# Mutating a minibinder against a PD-(D/E)XK nuclease family protein

The target is a PD-(D/E)XK nuclease family protein from Burkholderiales.

Target sequence: MHAVDKTAVIAQLQAFFEWLQQRWPGSTIRVEVPVEANRPDGARLRGRIDMLLDTPDGWVLLDYKSHPGGSRHDDALAREHGPQLSAYARAIEQCTGRAVKERWLYLPVSGRALQLQSAA

Starting binder: MEKLLITKSFLKKFFPDSKIHERETPKSKLVKVFQDGESIDINANKKTGEITIYVLEDGKLKKFIIN

Folding the sequences together gives this model.
């Protein structure tokens, strides 16, 4: 069995575009957005946000992950990726003066979206 | 060409070892995502912004449209 089904991937891409339009209609979408900031511990953060949506109510950060697992992995994914997305969000807020209202992981292999809850 | 950029970014996550070949014509941007003898061919119409994706499966060409 092929590890990644091309037809299924493209169907998920179509669903992804539909979801973006439904969830954040009219948003301007930027991809591969570079970010640079000082972390609270003094270390320098340099990275790249997969997707940044400019919505009327603030920014939405979204990161794609190729993780194939189902929802039982959500807590582990949030623990592994949440701190980095929070750091990216702080950097964007500082640079723009505009709030990041939502942070998401999109999991195209399993066709799921996981919203990260704010932990500060 | 926002949709094309999203499409390329998205597919690279699924096919991280893929090779991307790009060319441009007066009417279109063309992207081939190739890995291990398999390819996904993407046509982005410059005028409309429409994305057409072609996948060859079982000797049959499947066509997908993202508007």
């Amino acid at each position: 069995m092929h590890a990644v089904d091309k037809t299924a991937v493209i169907a998920q891409l179509q669903a992804f575009f539909e979801w973006l339009q439904q969830r954040w209609p009219g948003s301007t979408i930027r991809v591969e957005v570079p970010v640079e900031a000082n972390r609270p511990d003094g270390a320098r953060l340099r990275g790249r946000i997969d997707m940044l949506l400019d919505t009327p109510d603030g920014w939405v950060l979204l990161d794609y992950k190729s993780h194939p697992g189902g929802s039982r992995h959500d807590d582990a994914l949030a623990r592994e990726h949440g701190p980095q997305l929070s750091a990216y969000a702080r950097a964007i807020e500082q640079c723009t003066g505009r709030a990041v209202k939502e942070r998401w992981l999109y999991l195209p292999v399993s066709g799921r979206a996981l919203q990260l809850q704010s932990a500060a | 060409m926002e949709k094309l950029l999203i499409t390329k970014s998205f597919l690279k996550k699924f096919f991280p070892d893929s090779k991307i070949h790009e060319r441009e014509t007066p009417k279109s941007k063309l992207v081939k995502v190739f890995q291990d003898g398999e390819s996904i061919d993407i046509n982005a119409n410059k005028k409309t912004g429409e994305i057409t994706i072609y996948v060859l499966e079982d000797g049959k060409l499947k066509k997908f449209i993202i508007n």

All structures here are computed, so every effect on binding is a prediction rather than a measurement.

## 1. S9D

S9D reduces predicted binding. Ser9, in the binder's first helix, hydrogen bonds to the target's Glu32. Aspartate forms a salt bridge with the target's Arg48 but also puts a negative charge beside Glu32, and that repulsion probably outweighs the gain. The starting design remains the template that later variants build on.

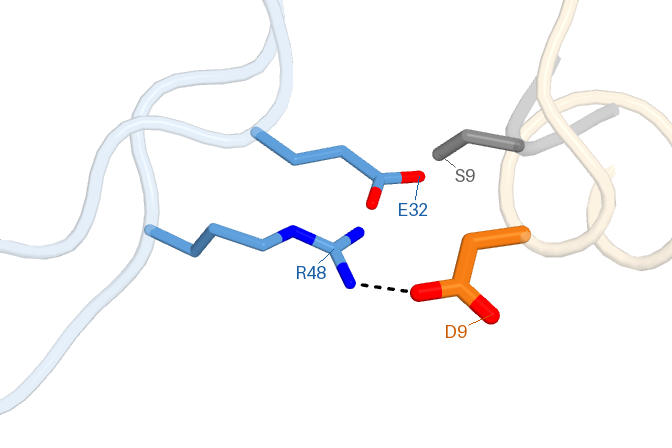
S9D near target Glu32 and Arg48, with the old binder overlaid on the new pose, the old side chain gray, the new one orange and target residues blue. Dashes in these pictures mark polar contacts in a single prediction; the description keeps to bonds found in a majority of the models.

## 2. I66T

With I66T, predicted affinity decreases sharply. Ile66, on the binder's last strand, rests against Leu13, Gln14 and Phe17 of a target helix. The variant cannot be placed reliably on the target, which suggests that a smaller, polar threonine is a poor cover for this largely hydrophobic patch.

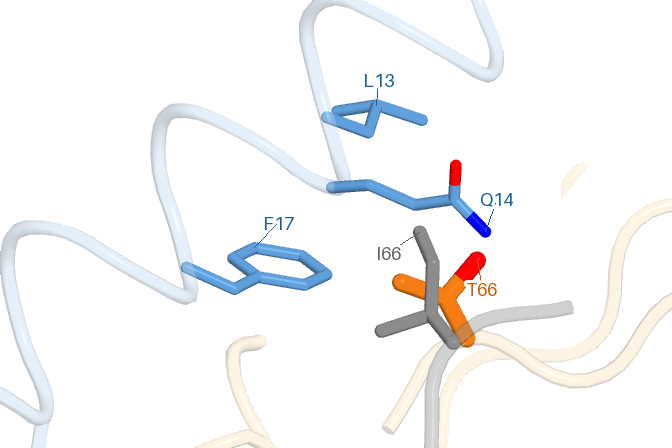
I66T with target Leu13, Gln14 and Phe17.

## 3. L5M + K13E

L5M + K13E leaves predicted binding essentially unchanged, and the template stays. In the binder's helix, Leu5 only grazes the target's Val31, while methionine meets both Val31 and Glu32. Lys13 gives up a salt bridge to the target's Asp50 and contact with Tyr64; glutamate instead hydrogen bonds to Ser66 and touches Pro108. The gains and losses may cancel.

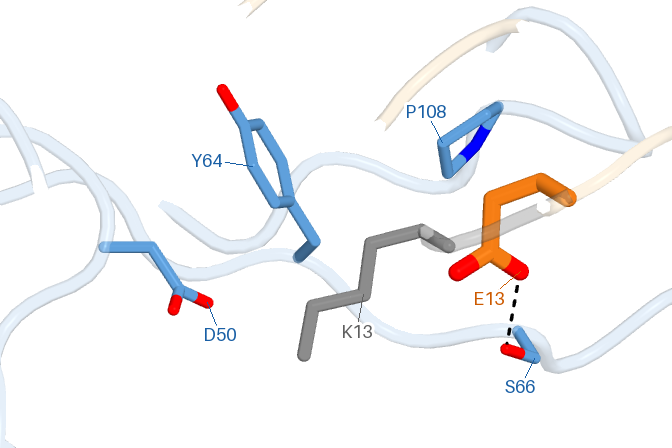
K13E with target Asp50, Tyr64, Ser66 and Pro108.

## 4. I40W + E57L

The calculation strongly disfavors I40W + E57L. On the binder's sheet, Ile40 lies against the target's Lys6 and Ile10, and tryptophan also reaches Val9. Replacing Glu57 with leucine trades a hydrogen bond to the target's Thr7 for contact with Lys6. The whole binder shifts, perhaps to fit the bulky ring, though either mutation could be responsible for the drop.

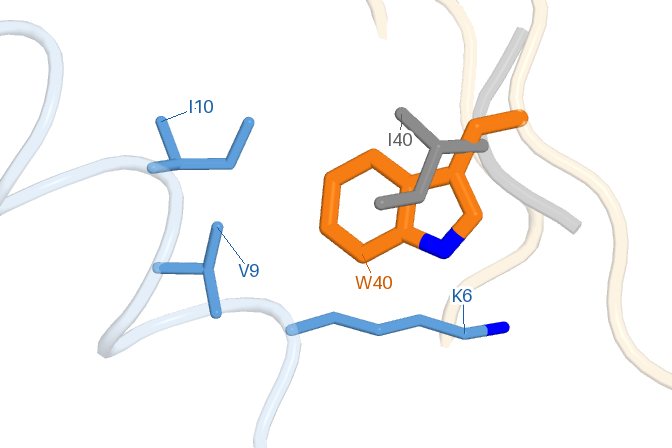
I40W with target Lys6, Val9 and Ile10.

## 5. E2P + S9P + L11A + I53T

E2P + S9P + L11A + I53T is predicted to bind much worse, and the model finds no dependable arrangement for the complex. In the template, the binder's Glu2 and Ser9 hydrogen bond to the target's Ile29 backbone and Glu32, respectively. Its Ile53 touches the target's Ile10, which Leu11 only brushes. A proline within the helix is a plausible culprit, but the mutations cannot be separated.

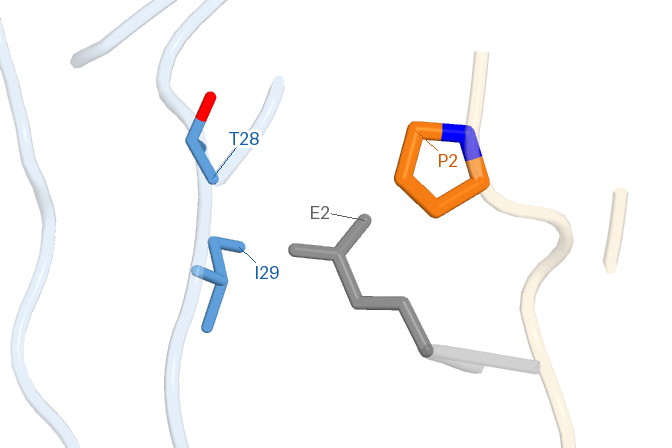
E2P near target Thr28 and Ile29, with the variant overlaid on the template's pose.

## 6. F10M + F14Y + E38Q + I65T

Predicted affinity decreases for F10M + F14Y + E38Q + I65T. In the binder's helix, Met10 loses phenylalanine's contacts with the target's Phe16, Tyr106 and Pro108 while picking up Phe17 and Tyr64, and Tyr14 adds a hydrogen bond to Tyr106. On the sheet, Gln38 turns a salt bridge with the target's Lys6 into a hydrogen bond, and Thr65 keeps the backbone bond to Gln14. The binder also moves, so no single cause stands out.

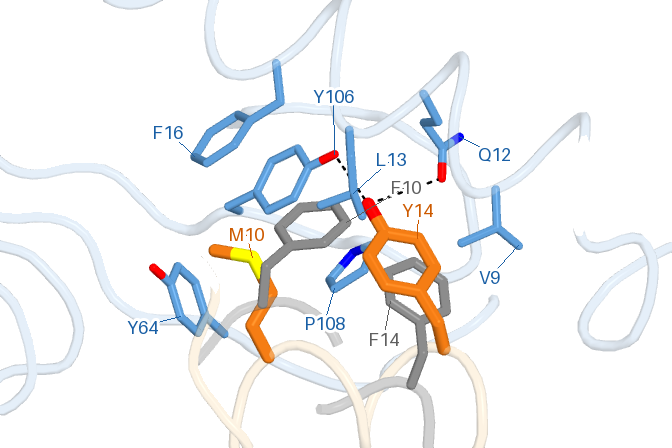
F10M + F14Y with target Val9, Gln12, Leu13, Phe16, Tyr64, Tyr106 and Pro108.

## 7. I6T

I6T makes little difference to predicted binding and is not kept. Ile6, in the binder's helix, nestles among the target's Phe17, Ile29, Val31 and Met51, and threonine retains only Phe17 and Val31. New contacts elsewhere, such as binder Leu11 with target Ile10, may compensate. Threonine also shares isoleucine's branching next to the backbone, which could help it fit.

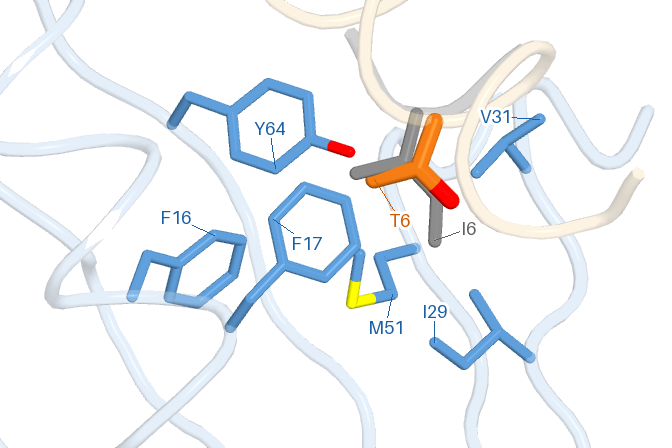
I6T with target Phe16, Phe17, Ile29, Val31, Met51 and Tyr64.

## 8. E2M

Predicted binding is greatly reduced by E2M. Glu2, just before the binder's helix, hydrogen bonds to the backbone of the target's Ile29. Methionine loses that bond and lies against Phe17, Gln21 and Ile29. The binder shifts, and its Ile6 leaves the target's Ile29 and Val31. Since variant 3 loses the same hydrogen bond at no net cost, the displacement seems the likelier problem.

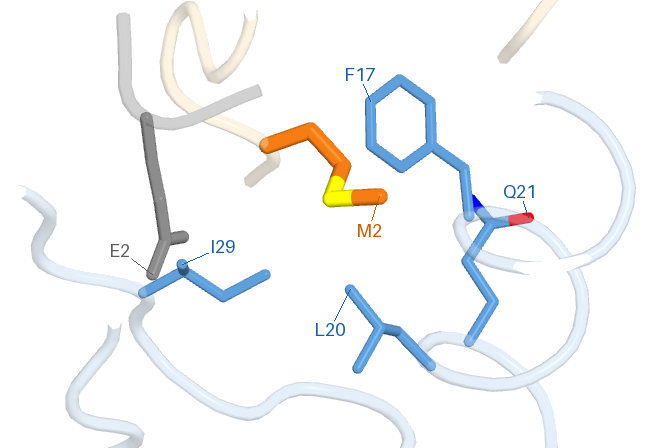
E2M with target Phe17, Leu20, Gln21 and Ile29, the old binder overlaid on the new pose.

## 9. E38P

E38P is heavily disfavored by the calculation. Glu38, on the binder's third strand, forms a salt bridge with the target's Lys6, and the proline variant has no trustworthy bound structure. Proline removes both the charge and a backbone hydrogen bond donor, so it may damage the strand as well as the contact.

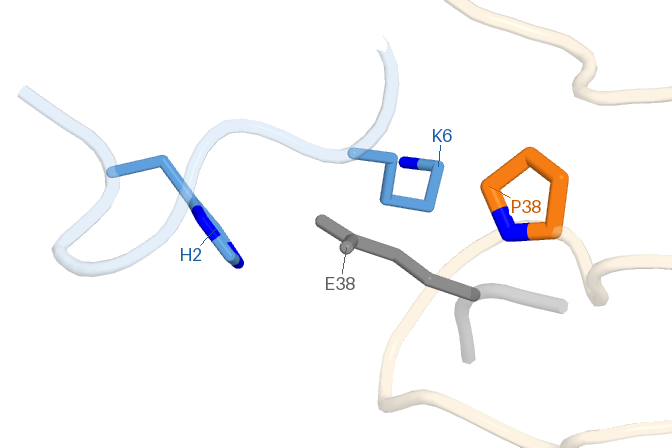
E38P near target His2 and Lys6, with the variant overlaid on the template's pose.

## 10. T7I + E38D

With T7I + E38D, predicted affinity increases, and this variant becomes the template. Thr7 in the binder's helix touches the target's Leu13, whereas isoleucine reaches Phe17 as well, a natural match for a nonpolar surface. Asp38 preserves the salt bridge to the target's Lys6 with a shorter side chain, and binder Val55 gains contact with target Thr7 and Ile10. Either mutation, or both, may supply the benefit.

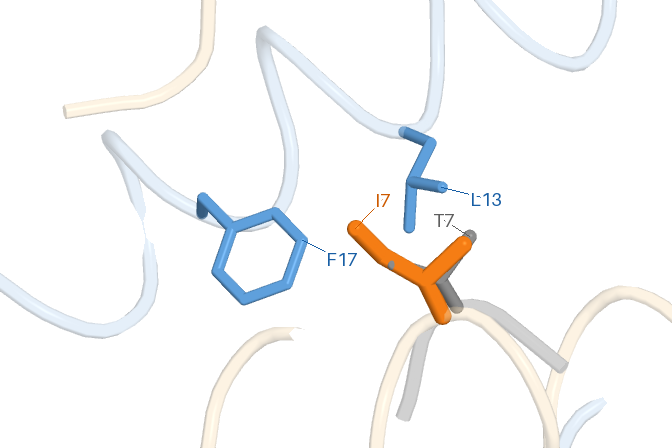
T7I with target Leu13 and Phe17.

## 11. F15H + F64Y

F15H + F64Y is predicted to bind worse. In the loop after the binder's helix, Phe15 touches the target's Lys6 and Val9, while histidine touches Val4 and Val9. On the last strand, Phe64 covers the target's Thr7, Ile10 and Ala11, but tyrosine keeps only Ile10. Both rings become more polar, which may suit these snug contacts less well.

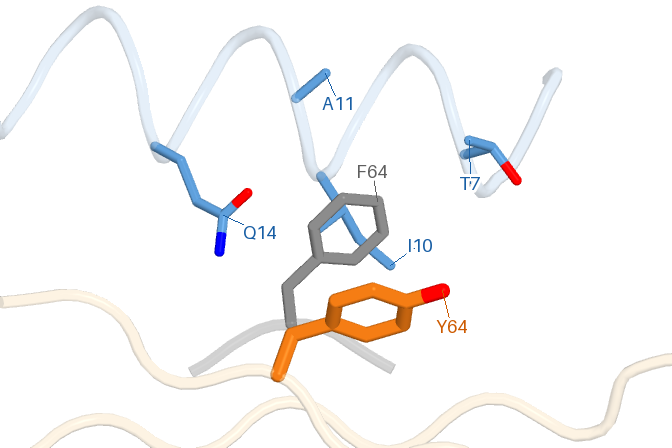
F64Y with target Thr7, Ile10, Ala11 and Gln14.

## 12. F10L

F10L improves predicted binding and joins the template. Phe10 of the binder's helix sits among the target's Val9, Leu13, Tyr106 and Pro108. Leucine gives up Val9, keeps the rest and adds Phe16 and Tyr64. A smaller, branched hydrophobic side chain appears to fit this ring-lined pocket better. The gain comes even though binder Glu2 loses its hydrogen bond to target Ile29.

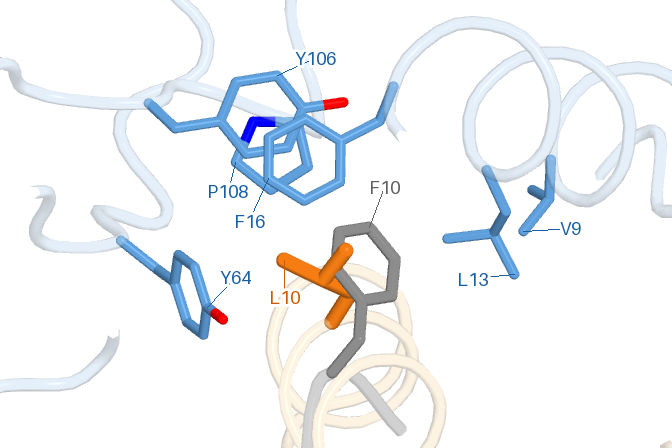
F10L with target Val9, Leu13, Phe16, Tyr64, Tyr106 and Pro108.

## 13. L5M + Q35G + L56V + F64L

Predicted affinity decreases steeply with L5M + Q35G + L56V + F64L. The binder's Met5 adds contact with the target's Glu32, Gly35 nearly loses touch with Met1, and Val56 keeps a backbone hydrogen bond to Lys6. Leu64 exchanges the target's Thr7 for Gln14 while staying on Ile10. Hydrogen bonds from binder Glu57 to target Lys6 and from binder Ile65 to target Gln14 also disappear. The sheet may be less well seated, though no one mutation can be blamed.

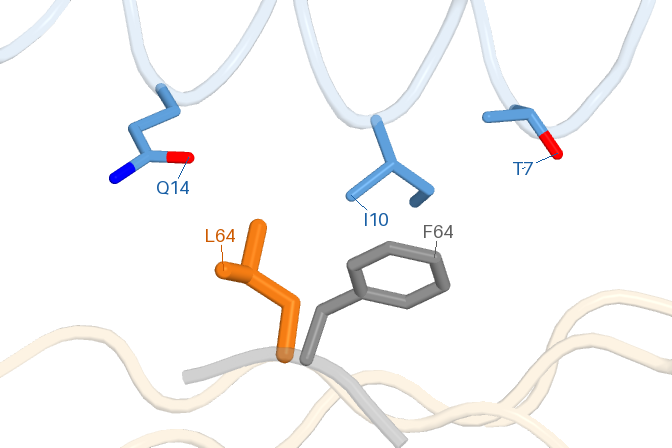
F64L with target Thr7, Ile10 and Gln14.

## 14. L5M + F14V + S28G + E50K

The calculation favors L5M + F14V + S28G + E50K, which becomes the new template. The binder's Met5 touches the target's Val31, as leucine does. At the end of the helix, Phe14 meets the target's Val9, Gln12, Pro108 and Val109, while valine keeps just Pro108. Binder positions 28 and 50, in a loop and a strand, make no lasting target contact before or after.

The contacts do not readily explain the gain. The helix may settle differently, as binder Ile6 now meets target Ile29 and binder Ile7 meets target Leu13.

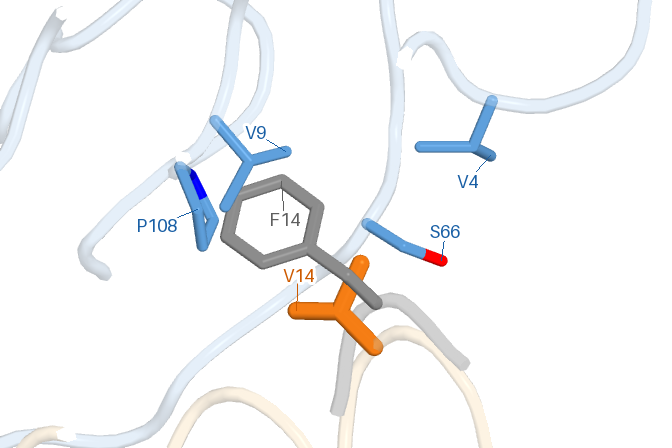
F14V with target Val4, Val9, Ser66 and Pro108, the old binder overlaid on the new pose.

## 15. F15Y + I40L

F15Y + I40L reduces predicted binding. The binder's Tyr15 gains hydrogen bonds to the backbone of the target's Val4 and Lys6 but loses phenylalanine's contact with Val9. Leu40 stays on the target's Ile10 and lets go of Lys6. The new polar bonds apparently do not repay the lost packing, though the share of each mutation is unknown.

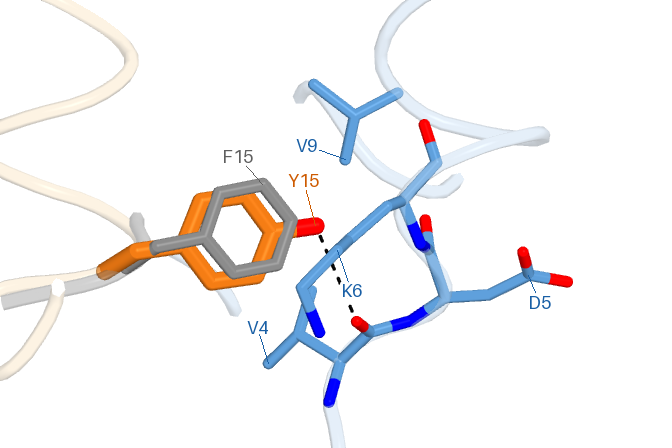
F15Y with target Val4, Asp5, Lys6 and Val9.

## 16. Q35E

Predicted binding is about the same with Q35E, so the template is retained. Gln35, on the binder's second strand, is at the fringe of the target's Lys6, and glutamate forms a salt bridge with it. That lysine already pairs with the binder's Asp38, so another acidic partner may add little.

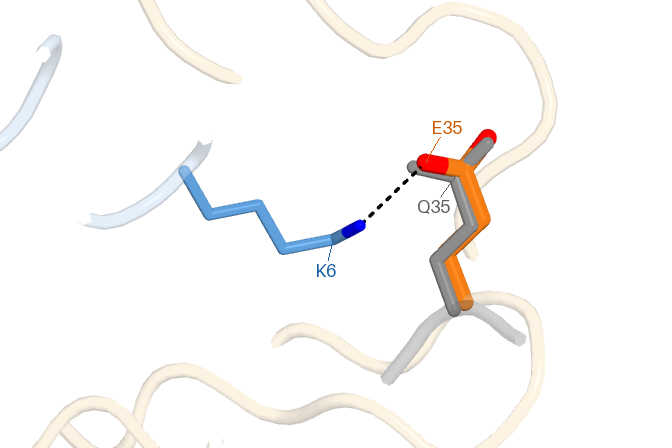
Q35E with target Lys6.

## 17. I6L

I6L is predicted to bind worse. The binder's Ile6 contacts the target's Phe17, Ile29 and Met51, and leucine swaps Ile29 for Val31 and Tyr64. Further along the helix, binder Ser9 and Lys12 lose their interactions with the target's Glu32. Given that threonine is tolerated here in an earlier template, branching next to the backbone may matter more than hydrophobicity alone.

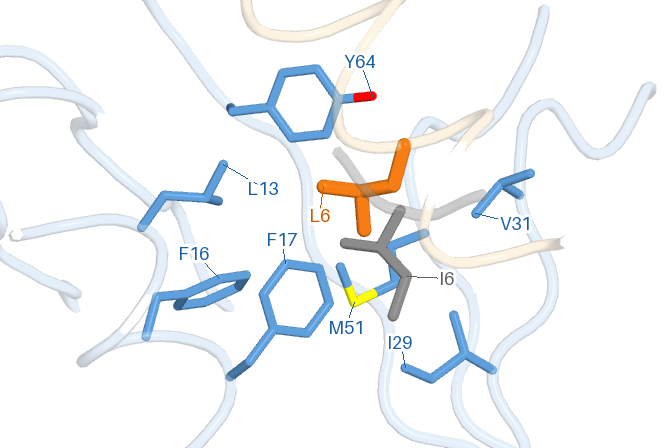
I6L with target Leu13, Phe16, Phe17, Ile29, Val31, Met51 and Tyr64.

## 18. L10F

L10F brings a large decrease in predicted affinity. In this template, the binder's Leu10 touches the target's Tyr64, Tyr106 and Pro108, and phenylalanine adds Leu13 and Phe16. However, the salt bridges from binder Lys12 to target Glu32 and from binder Lys13 to target Asp63 are lost. The larger ring may nudge the helix out of place, consistent with the preference for leucine in variant 12.

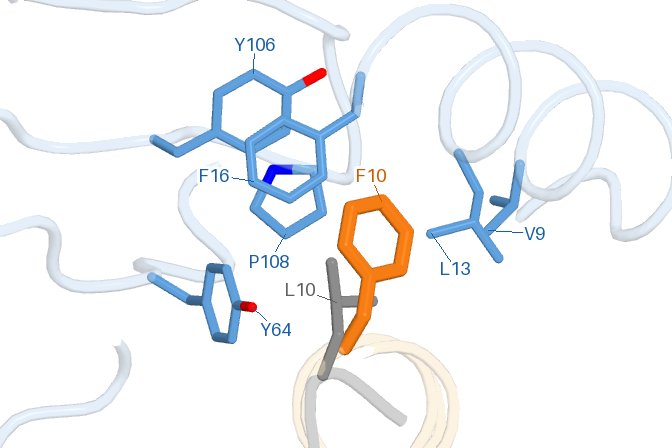
L10F with target Val9, Leu13, Phe16, Tyr64, Tyr106 and Pro108.

## The final design

The best design is variant 14, carrying L5M + T7I + F10L + F14V + S28G + E38D + E50K. It is predicted to bind far better than the starting design, and its interface is modeled with confidence.

Final binder: MEKLMIIKSLLKKVFPDSKIHERETPKGKLVKVFQDGDSIDINANKKTGKITIYVLEDGKLKKFIIN

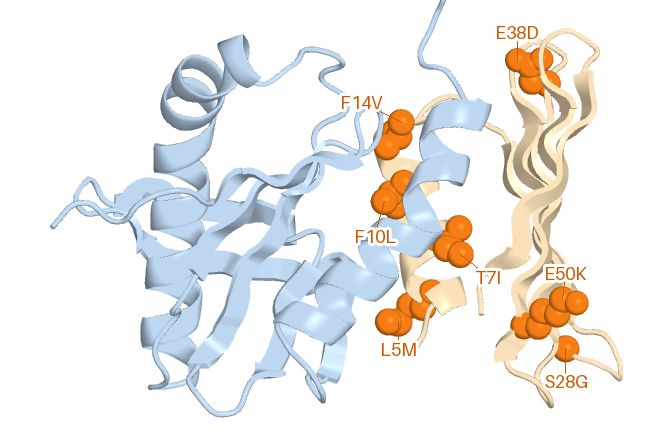
The final complex, with the target pale blue, the binder pale orange and side chains that differ from the start as orange spheres.

## What this target wants from a binder

The predictions favor a helix with compact hydrophobic side chains. The clearest preference is leucine over phenylalanine at binder position 10, facing the target's Tyr64, Tyr106 and Pro108. Position 6, against the target's Phe17, Ile29 and Met51, does better with isoleucine than leucine and tolerates threonine. Ile7 and Val14 belong to the best design, although neither is tested alone.

The binder's sheet and nearby loop cover the target's helix from Lys6 to Phe17. Here the calculation favors isoleucine over threonine at position 66. Variants that replace the binder's Phe15, Ile40 or Phe64 all fare worse, always with other mutations present.

Around this core, the best model pairs an acidic binder residue 38 with the target's Lys6, binder Ser9 and Lys12 with target Glu32, and binder Lys13 with target Asp50 and Asp63. Not every charge pair appears necessary or useful, since the variants with K13E and Q35E are both about neutral.

The predictions argue against aspartate at binder position 9, methionine at position 2, and proline in the contacting strand or, less certainly, the helix. They also warn against adding bulk just to touch more of the target, because extra contacts at one position often come with losses at its neighbors.